Biochemist: The target is a HAD family hydrolase from Chloroflexota. Its sequence: MDAIVFDWDGTLVDTLPAITRANATVLESYGLTFDPETYRAAYSPDWQEMYVRLGIDRSRMAEAGERWLAAYAVEMDGARPMLRAGEALERLAGAGLAMGLVTAGDRSVVEEQLVSTGLGRYLPVRVCAGDLPVMKPHPAPLRKALAELGLAAVPERTAYVGDAQDDMRMARAVGARGVGIVSMLGTREDLLAAGASDVVNSVADWVDGFLAAR

The starting 66-residue minibinder: MMSFEEVFEYLKRRFGPNSAFAKFRNRMLMKFVFDFFLGGAETDEEFEEALRLLVRIFERILKRNE

This is the structural model for those sequences.
């Protein structure tokens, strides 16, 4: 294994609590309580019906939507590294692994987040949304990262680490090793079915095991 | 109904010149916005109403942050 390439959102930075916190903020602004059990019971793919079930008056949905997007934008400004992500990247760098980023995120936003999180110094190779006319699960974004790493001819020497089925499908299409991060939205079974070779709870947990076995 | 890609490109064309929209160019984060506001629409009429609402919300949020 010569290189590790990472997804960004949900892998190195914590974006799921942002969605949860935005919902909590909206409910609290209407004097309502957010808790996981009540949320799960009220869930609907129609967010207006979900909010009605949670107790927001149907006449207030335009206001509630505005409040949600405003709260979510605030949470996006405060991008947070996943627990121990910086330590994990530092340990990989110390072990001589080449590292890169392949993300569906916009370059300007991702670049700002790389600065604010302090993770940018570990990730010199970066492929972002808009760099190519195609996106995950198409193999091209990861192939571009491998070419920049000098590993285009040996994709099997690279692990791709991500939290979505499309991450695993892309890695398989390239011939790289797929490492799946379990999330609230992606189960172990879903990641394995999409082609993951390993499924773990975090980047840090995977790195702990990876370096221990070297 | 418009796909996530078509909606994302539309929003970028419409709001992209506004510097406050930069944070919304993140595709994965906008996928969550798309899923939240538009993912529940079952008919073209529901989708069009939801999209109009999302556009109005962006207009208000981005104006506030200018």
């Amino acid at each position: 294994m010569d290189a590790i390439v990472f997804d960004w959102d949900g892998t190195l930075v914590d974006t799921l609590p942002a969605i949860t916190r935005a919902n909590a903020t909206v409910l609290e602004s209407y004097g309502l309580t957010f808790d996981p059990e009540t949320y799960r019971a009220a869930y609907s793919p129609d967010w207006q019906e979900m909010y009605v079930r949670l107790g927001i008056d149907r006449s207030r949905m335009a206001e509630a939507g505005e409040r949600w997007l405003a709260a979510y934008a605030v949470e996006m400004d405060g991008a947070r590294p996943m627990l121990r992500a910086g330590e994990a990247l530092e340990r990989l760098a110390g072990a001589g692994l080449a590292m890169g980023l392949v993300t569906a995120g916009d370059r300007s936003v991702v670049e700002e987040q790389l600065v604010s999180t302090g993770l940018g110094r570990y990730l010199p190779v970066r492929v972002c949304a808009g760099d190519l006319p195609v996106m995950k699960p198409h193999p091209a974004p990861l192939r571009k990262a491998l070419a920049e790493l000098g590993l285009a001819a040996v994709p099997e020497r690279t692990a791709y680490v991500g939290d979505a089925q499309d991450d695993m499908r892309m890695a398989r299409a390239v011939g790289a090793r797929g490492v799946g991060i379990v999330s609230m939205l992606g189960t172990r079974e879903d990641l394995l079915a999409a082609g993951a070779s390993d499924v773990v709870n975090s980047v840090a947990d995977w790195v702990d095991g990876f370096l221990a076995a070297r | 109904m418009m796909s996530f890609e078509e909606v994302f490109e539309y929003l970028k064309r419409r709001f992209g010149p506004n510097s406050a929209f930069a944070k919304f160019r993140n595709r994965m984060l906008m996928k969550f916005v798309f899923d939240f506001f538009l993912g529940g629409a079952e008919t073209d009429e529901e989708f069009e109403e939801a999209l109009r609402l999302l556009v109005r919300i962006f207009e208000r949020i981005l104006k506030r942050n200018e």

Where does it sit?

Structural biologist: Mainly against target helices bearing Trp47, Trp68, Leu69 and Tyr72, a hydrophobic patch bordered by acidic Glu66 and Asp77. Every structure and binding effect here is computed, not measured.

Biochemist: With that binder as the baseline, what about changing its phenylalanine 36 to asparagine and leucine 53 to serine?

Structural biologist: This candidate is predicted to bind worse. Phe36 meets target Trp47, Tyr51 and Trp68, while Leu53 meets target Trp47 and Ala62. The candidate cannot be placed reliably, but small polar replacements probably cover these rings poorly.

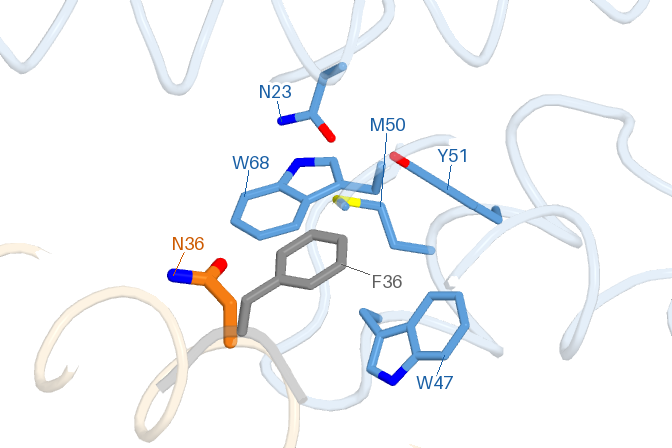
Phenylalanine 36 to asparagine, overlaid on the baseline near target Trp47 and Trp68, with the old side chain gray, the new orange and the target blue. Dashes in these pictures mark polar contacts in a single prediction; the description keeps to bonds found in a majority of the models.

Biochemist: Asparagine 26 to serine with phenylalanine 36 to leucine?

Structural biologist: Predicted affinity decreases, and the pose is uncertain. Serine may miss Asn26's contact with target Val109, while leucine, though hydrophobic, lacks a flat face for the target's aromatic cluster.

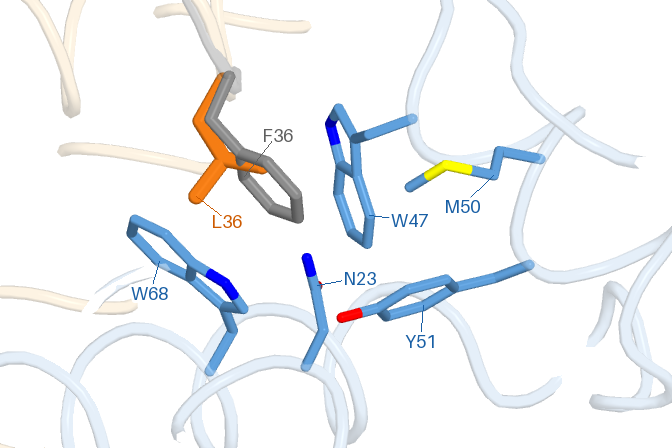
Phenylalanine 36 to leucine, overlaid near target Trp47, Tyr51 and Trp68.

Biochemist: Asparagine 26 to histidine with arginine 64 to asparagine?

Structural biologist: The pair is computed to be unfavorable, with no dependable placement. Histidine may fit poorly beside target Val109, and neutral asparagine cannot reproduce Arg64's salt bridge to target Glu66.

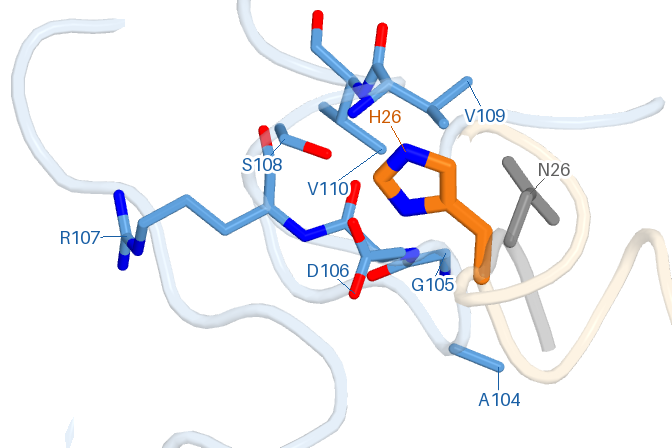
Asparagine 26 to histidine, overlaid near target Asp106 and Val109.

Biochemist: How about isoleucine 57 to tyrosine and arginine 60 to proline?

Structural biologist: Predicted affinity decreases sharply. Ile57 lies against target Gly65, Glu66 and Leu69, and Arg60 pairs with that glutamate. New contacts are unclear, but tyrosine may crowd the surface, while proline removes a charge and could distort the binder's fourth helix.

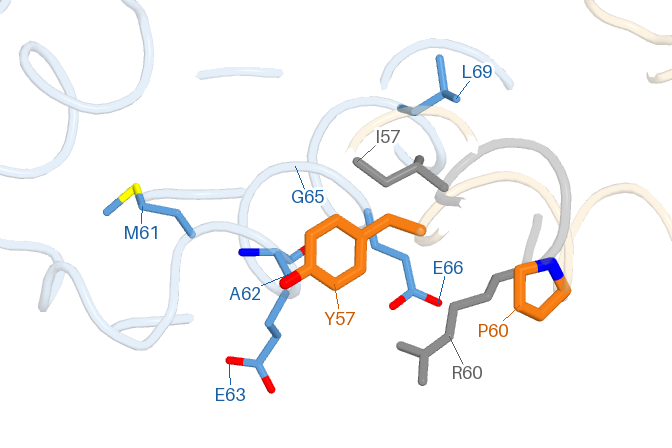
Isoleucine 57 to tyrosine and arginine 60 to proline, overlaid near target Gly65 and Glu66.

Biochemist: Threonine 43 to serine with isoleucine 57 to leucine?

Structural biologist: These are expected to reduce affinity, and no reliable pose emerges. Binder loop residue Thr43 has no lasting target contact, so leucine's different branching is the likelier cause.

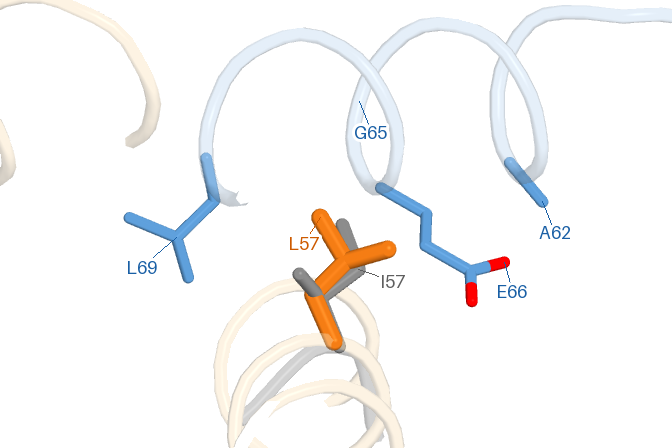
Isoleucine 57 to leucine, overlaid near target Gly65 and Leu69.

Biochemist: Phenylalanine 32 to tryptophan with phenylalanine 37 to tyrosine?

Structural biologist: This candidate is predicted to bind far worse. From the binder's third helix, Phe32 touches target Ile19, and Phe37 meets target Trp47, Gly65 and Trp68. The new arrangement is unresolved; extra bulk or a buried hydroxyl could be responsible.

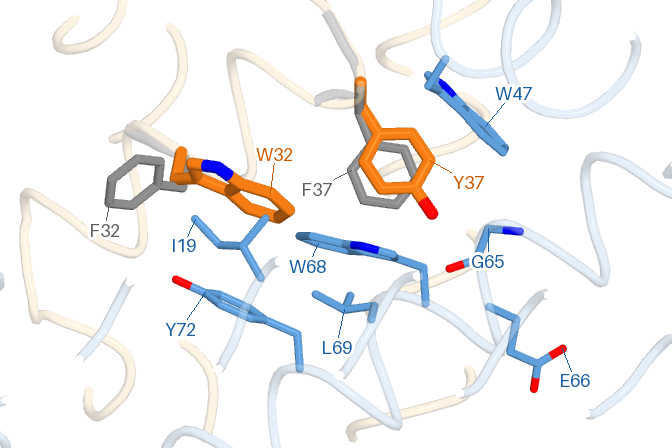
Phenylalanine 32 to tryptophan and phenylalanine 37 to tyrosine, overlaid near target Ile19 and Trp68.

Biochemist: Phenylalanine 32 to proline with isoleucine 61 to valine?

Structural biologist: Predicted affinity increases greatly, making this the baseline. Pro32 keeps target Ile19 and adds Tyr72; Val61 keeps target Leu69 and Ala70 and adds Glu66. Binder Lys23 gains a hydrogen bond to target Ala73's backbone, and binder Leu29 trades packing against target Tyr72 for a backbone hydrogen bond. Smaller side chains may let the helices settle closer, though neither substitution is isolated.

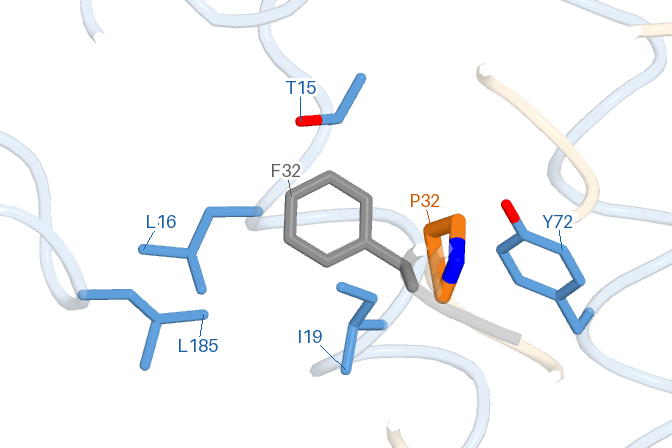
Phenylalanine 32 to proline near target Ile19 and Tyr72.

Biochemist: What about lysine 23 to phenylalanine and methionine 28 to valine?

Structural biologist: Together they are predicted to be neutral, so the baseline stays. Phe23 loses lysine's hydrogen bond and its salt bridge to target Asp77, but lies against target Leu69, Tyr72 and Ala73, perhaps compensating. Val28 retains target Asp9 and Ala104 while losing Gly105.

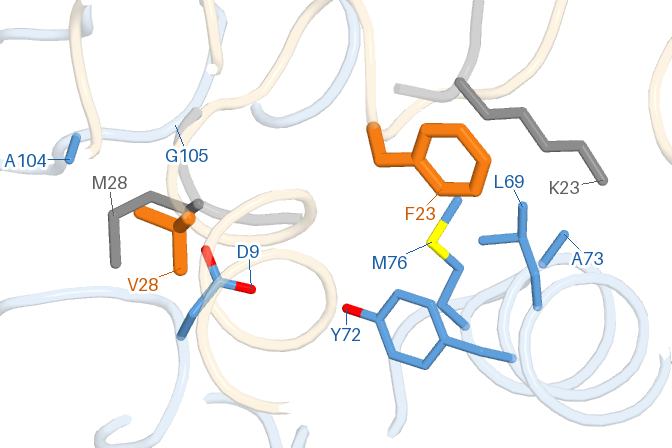
Lysine 23 to phenylalanine and methionine 28 to valine near target Ala73 and Ala104.

Biochemist: Arginine 25 to asparagine with leucine 53 to glutamine?

Structural biologist: Predicted affinity is about unchanged, and neither is kept. Arg25 only grazes target Asp106, and Asn25 has no stable partner. As the binder shifts, Gln53 replaces contact with target Ala62 by a hydrogen bond to target Gln48, plausibly an even exchange.

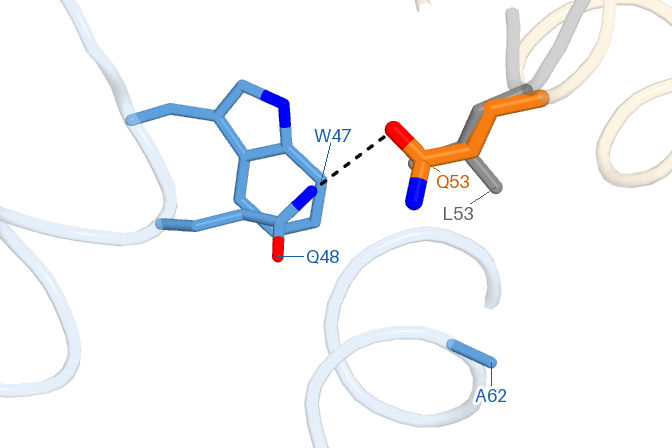
Leucine 53 to glutamine near target Gln48 and Ala62.

Biochemist: Threonine 43 to aspartate with isoleucine 57 to leucine?

Structural biologist: That combination is predicted to be deleterious. Binder position 43 remains unengaged, while Leu57 loses target Leu69, although binder Phe37 picks it up. Binder Met28 also loses target Asp9. Isoleucine's shape again seems the better fit.

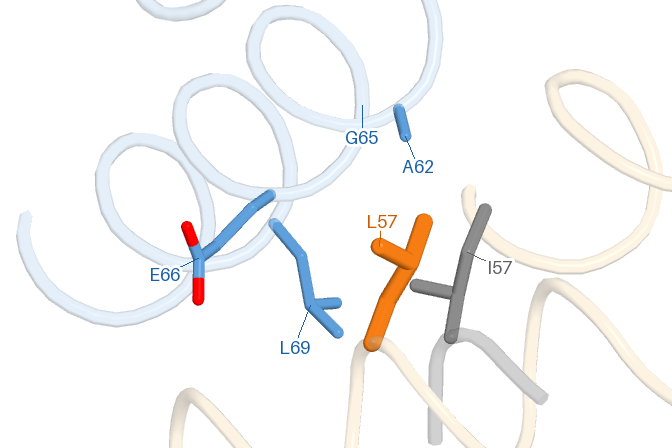
Isoleucine 57 to leucine near target Glu66 and Leu69.

Biochemist: Proline 32 to phenylalanine with glycine 39 to tyrosine?

Structural biologist: These are computed to be strongly unfavorable, leaving placement uncertain. Restoring the ring may undo the fit against target Ile19 and Tyr72, but tyrosine could also strain the binder loop where Gly39 brushes target Pro45.

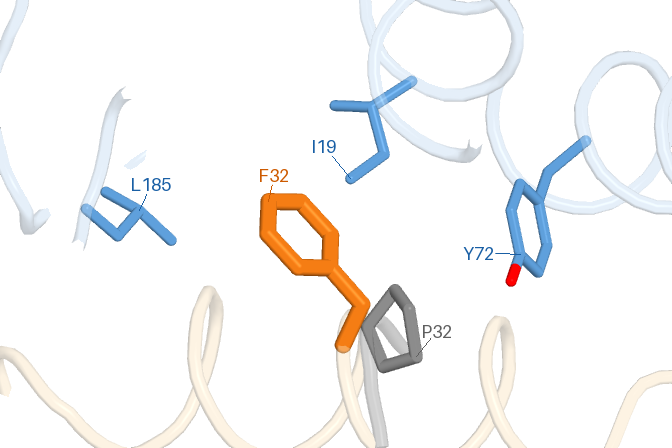
Proline 32 to phenylalanine, overlaid near target Ile19 and Tyr72.

Biochemist: Phenylalanine 24 to isoleucine with isoleucine 57 to glutamine?

Structural biologist: They are expected to reduce affinity greatly. Phe24 covers target Leu69, Ala73 and Met76, and Ile57 shares that leucine. No trustworthy pose results, but losing a ring and adding polarity probably disrupt this hydrophobic seam.

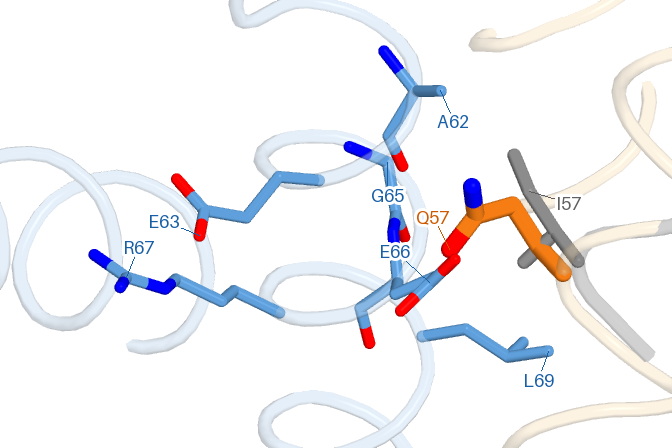
Isoleucine 57 to glutamine, overlaid near target Gly65 and Leu69.

Biochemist: How about arginine 27 to methionine and phenylalanine 58 to tyrosine?

Structural biologist: The candidate is predicted to bind much worse. Arg27 merely skims target Ala104, Ala129 and Met135, while Phe58 touches target Leu69, where a hydroxyl may be unwelcome. With the new pose uncertain, the contacts explain little.

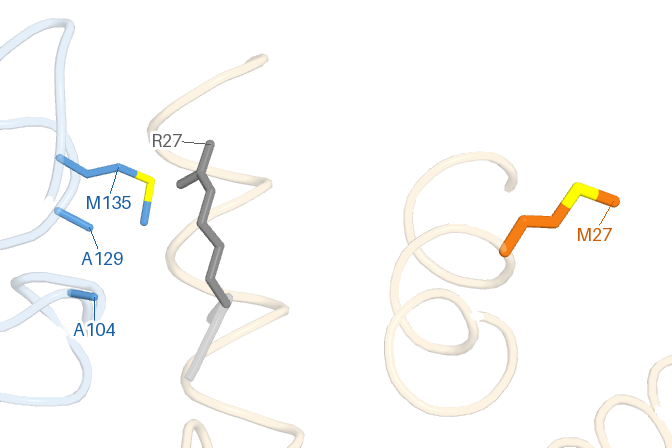
Arginine 27 to methionine, overlaid near target Ala104, Ala129 and Met135.

Biochemist: Lysine 23 to aspartate with asparagine 26 to glutamine?

Structural biologist: Predicted affinity decreases steeply. Lys23 engages target Ala73, Met76 and Asp77, and Asn26 meets target Gly105 and Asp106; neither replacement holds a contact. Binder Leu29 also loses its hydrogen bond. Unlike phenylalanine, aspartate offers no compensating packing and may repel target Asp77.

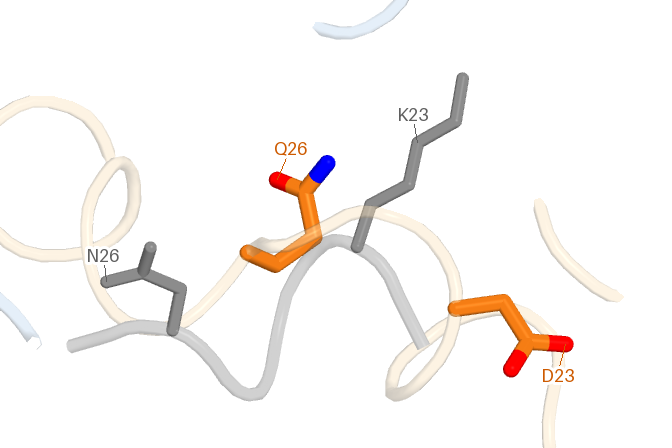
Lysine 23 to aspartate and asparagine 26 to glutamine, with the old binder overlaid on the new pose and no target residue close enough to draw.

Biochemist: Phenylalanine 36 to tyrosine with valine 61 to lysine?

Structural biologist: This pair is predicted to be highly deleterious, and its contacts cannot be assigned. It may bury a hydroxyl near target Trp47 and a charge against target Leu69 and Ala70, despite nearby Glu66.

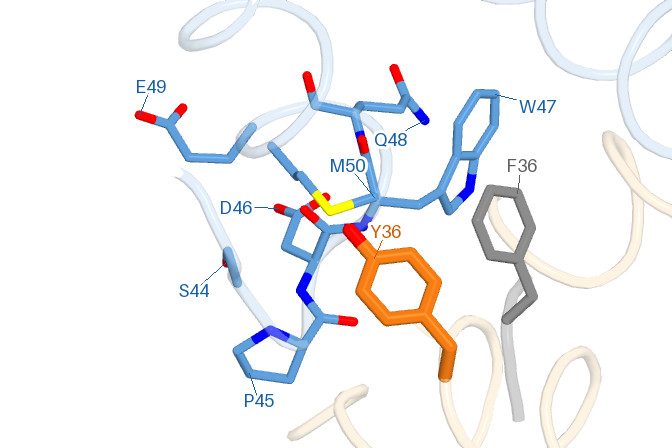
Phenylalanine 36 to tyrosine, overlaid near target Pro45, Trp47 and Met50.

Biochemist: Leucine 29 to histidine with arginine 60 to asparagine?

Structural biologist: These are expected to enhance affinity, and both join the baseline. His29 preserves the backbone hydrogen bond to target Tyr72 and contact with target Met76. Asn60 still rests against target Glu66, with a hydrogen bond replacing the salt bridge. Such similar contacts leave the gain unexplained.

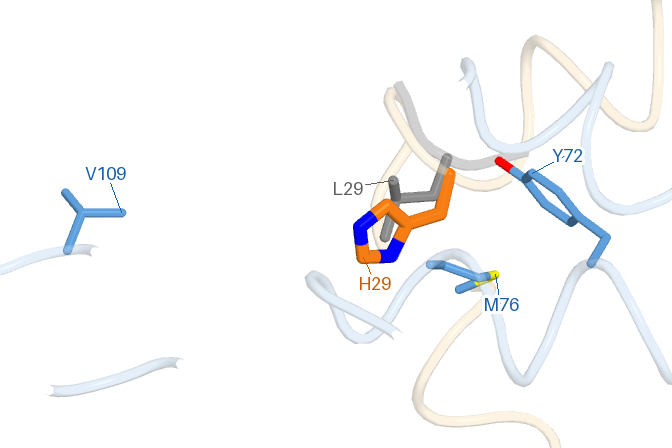
Leucine 29 to histidine near target Tyr72 and Met76.

Biochemist: Which candidate ranks best overall?

Structural biologist: That one, carrying His29, Pro32, Asn60 and Val61, is predicted to bind far better than the start. Its sequence: MMSFEEVFEYLKRRFGPNSAFAKFRNRMHMKPVFDFFLGGAETDEEFEEALRLLVRIFENVLKRNE

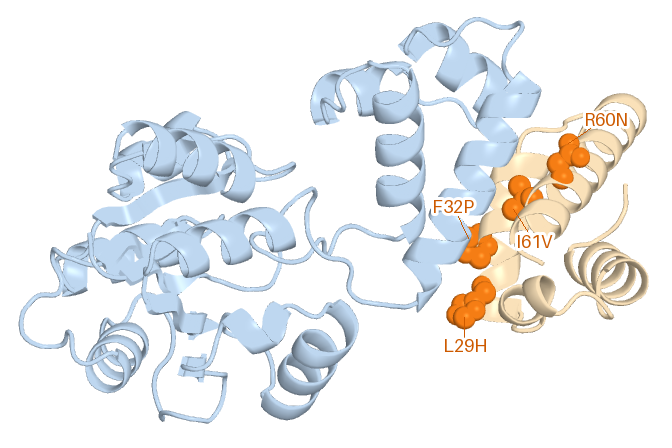
The final complex, target pale blue and binder pale orange, with side chains that differ from the start as orange spheres.

Biochemist: What does this target want from a binder?

Structural biologist: The predictions favor a closely fitted hydrophobic face: binder Phe36 and Phe37 against target Trp47 and Trp68, and binder Phe24, Val33, Ile57 and Phe58 around target Leu69. Compact binder Pro32 and Val61 do well together.

At the edges, they favor binder Lys23 beside target Asp77, binder Asn60 and Arg64 beside target Glu66, and backbone hydrogen bonds from binder His29 and Gly40 to target Tyr72 and Pro45, respectively. Paired substitutions leave individual effects uncertain, but the predictions argue against extra bulk or polarity in the hydrophobic center, replacing binder Ile57, or an acid facing target Asp77.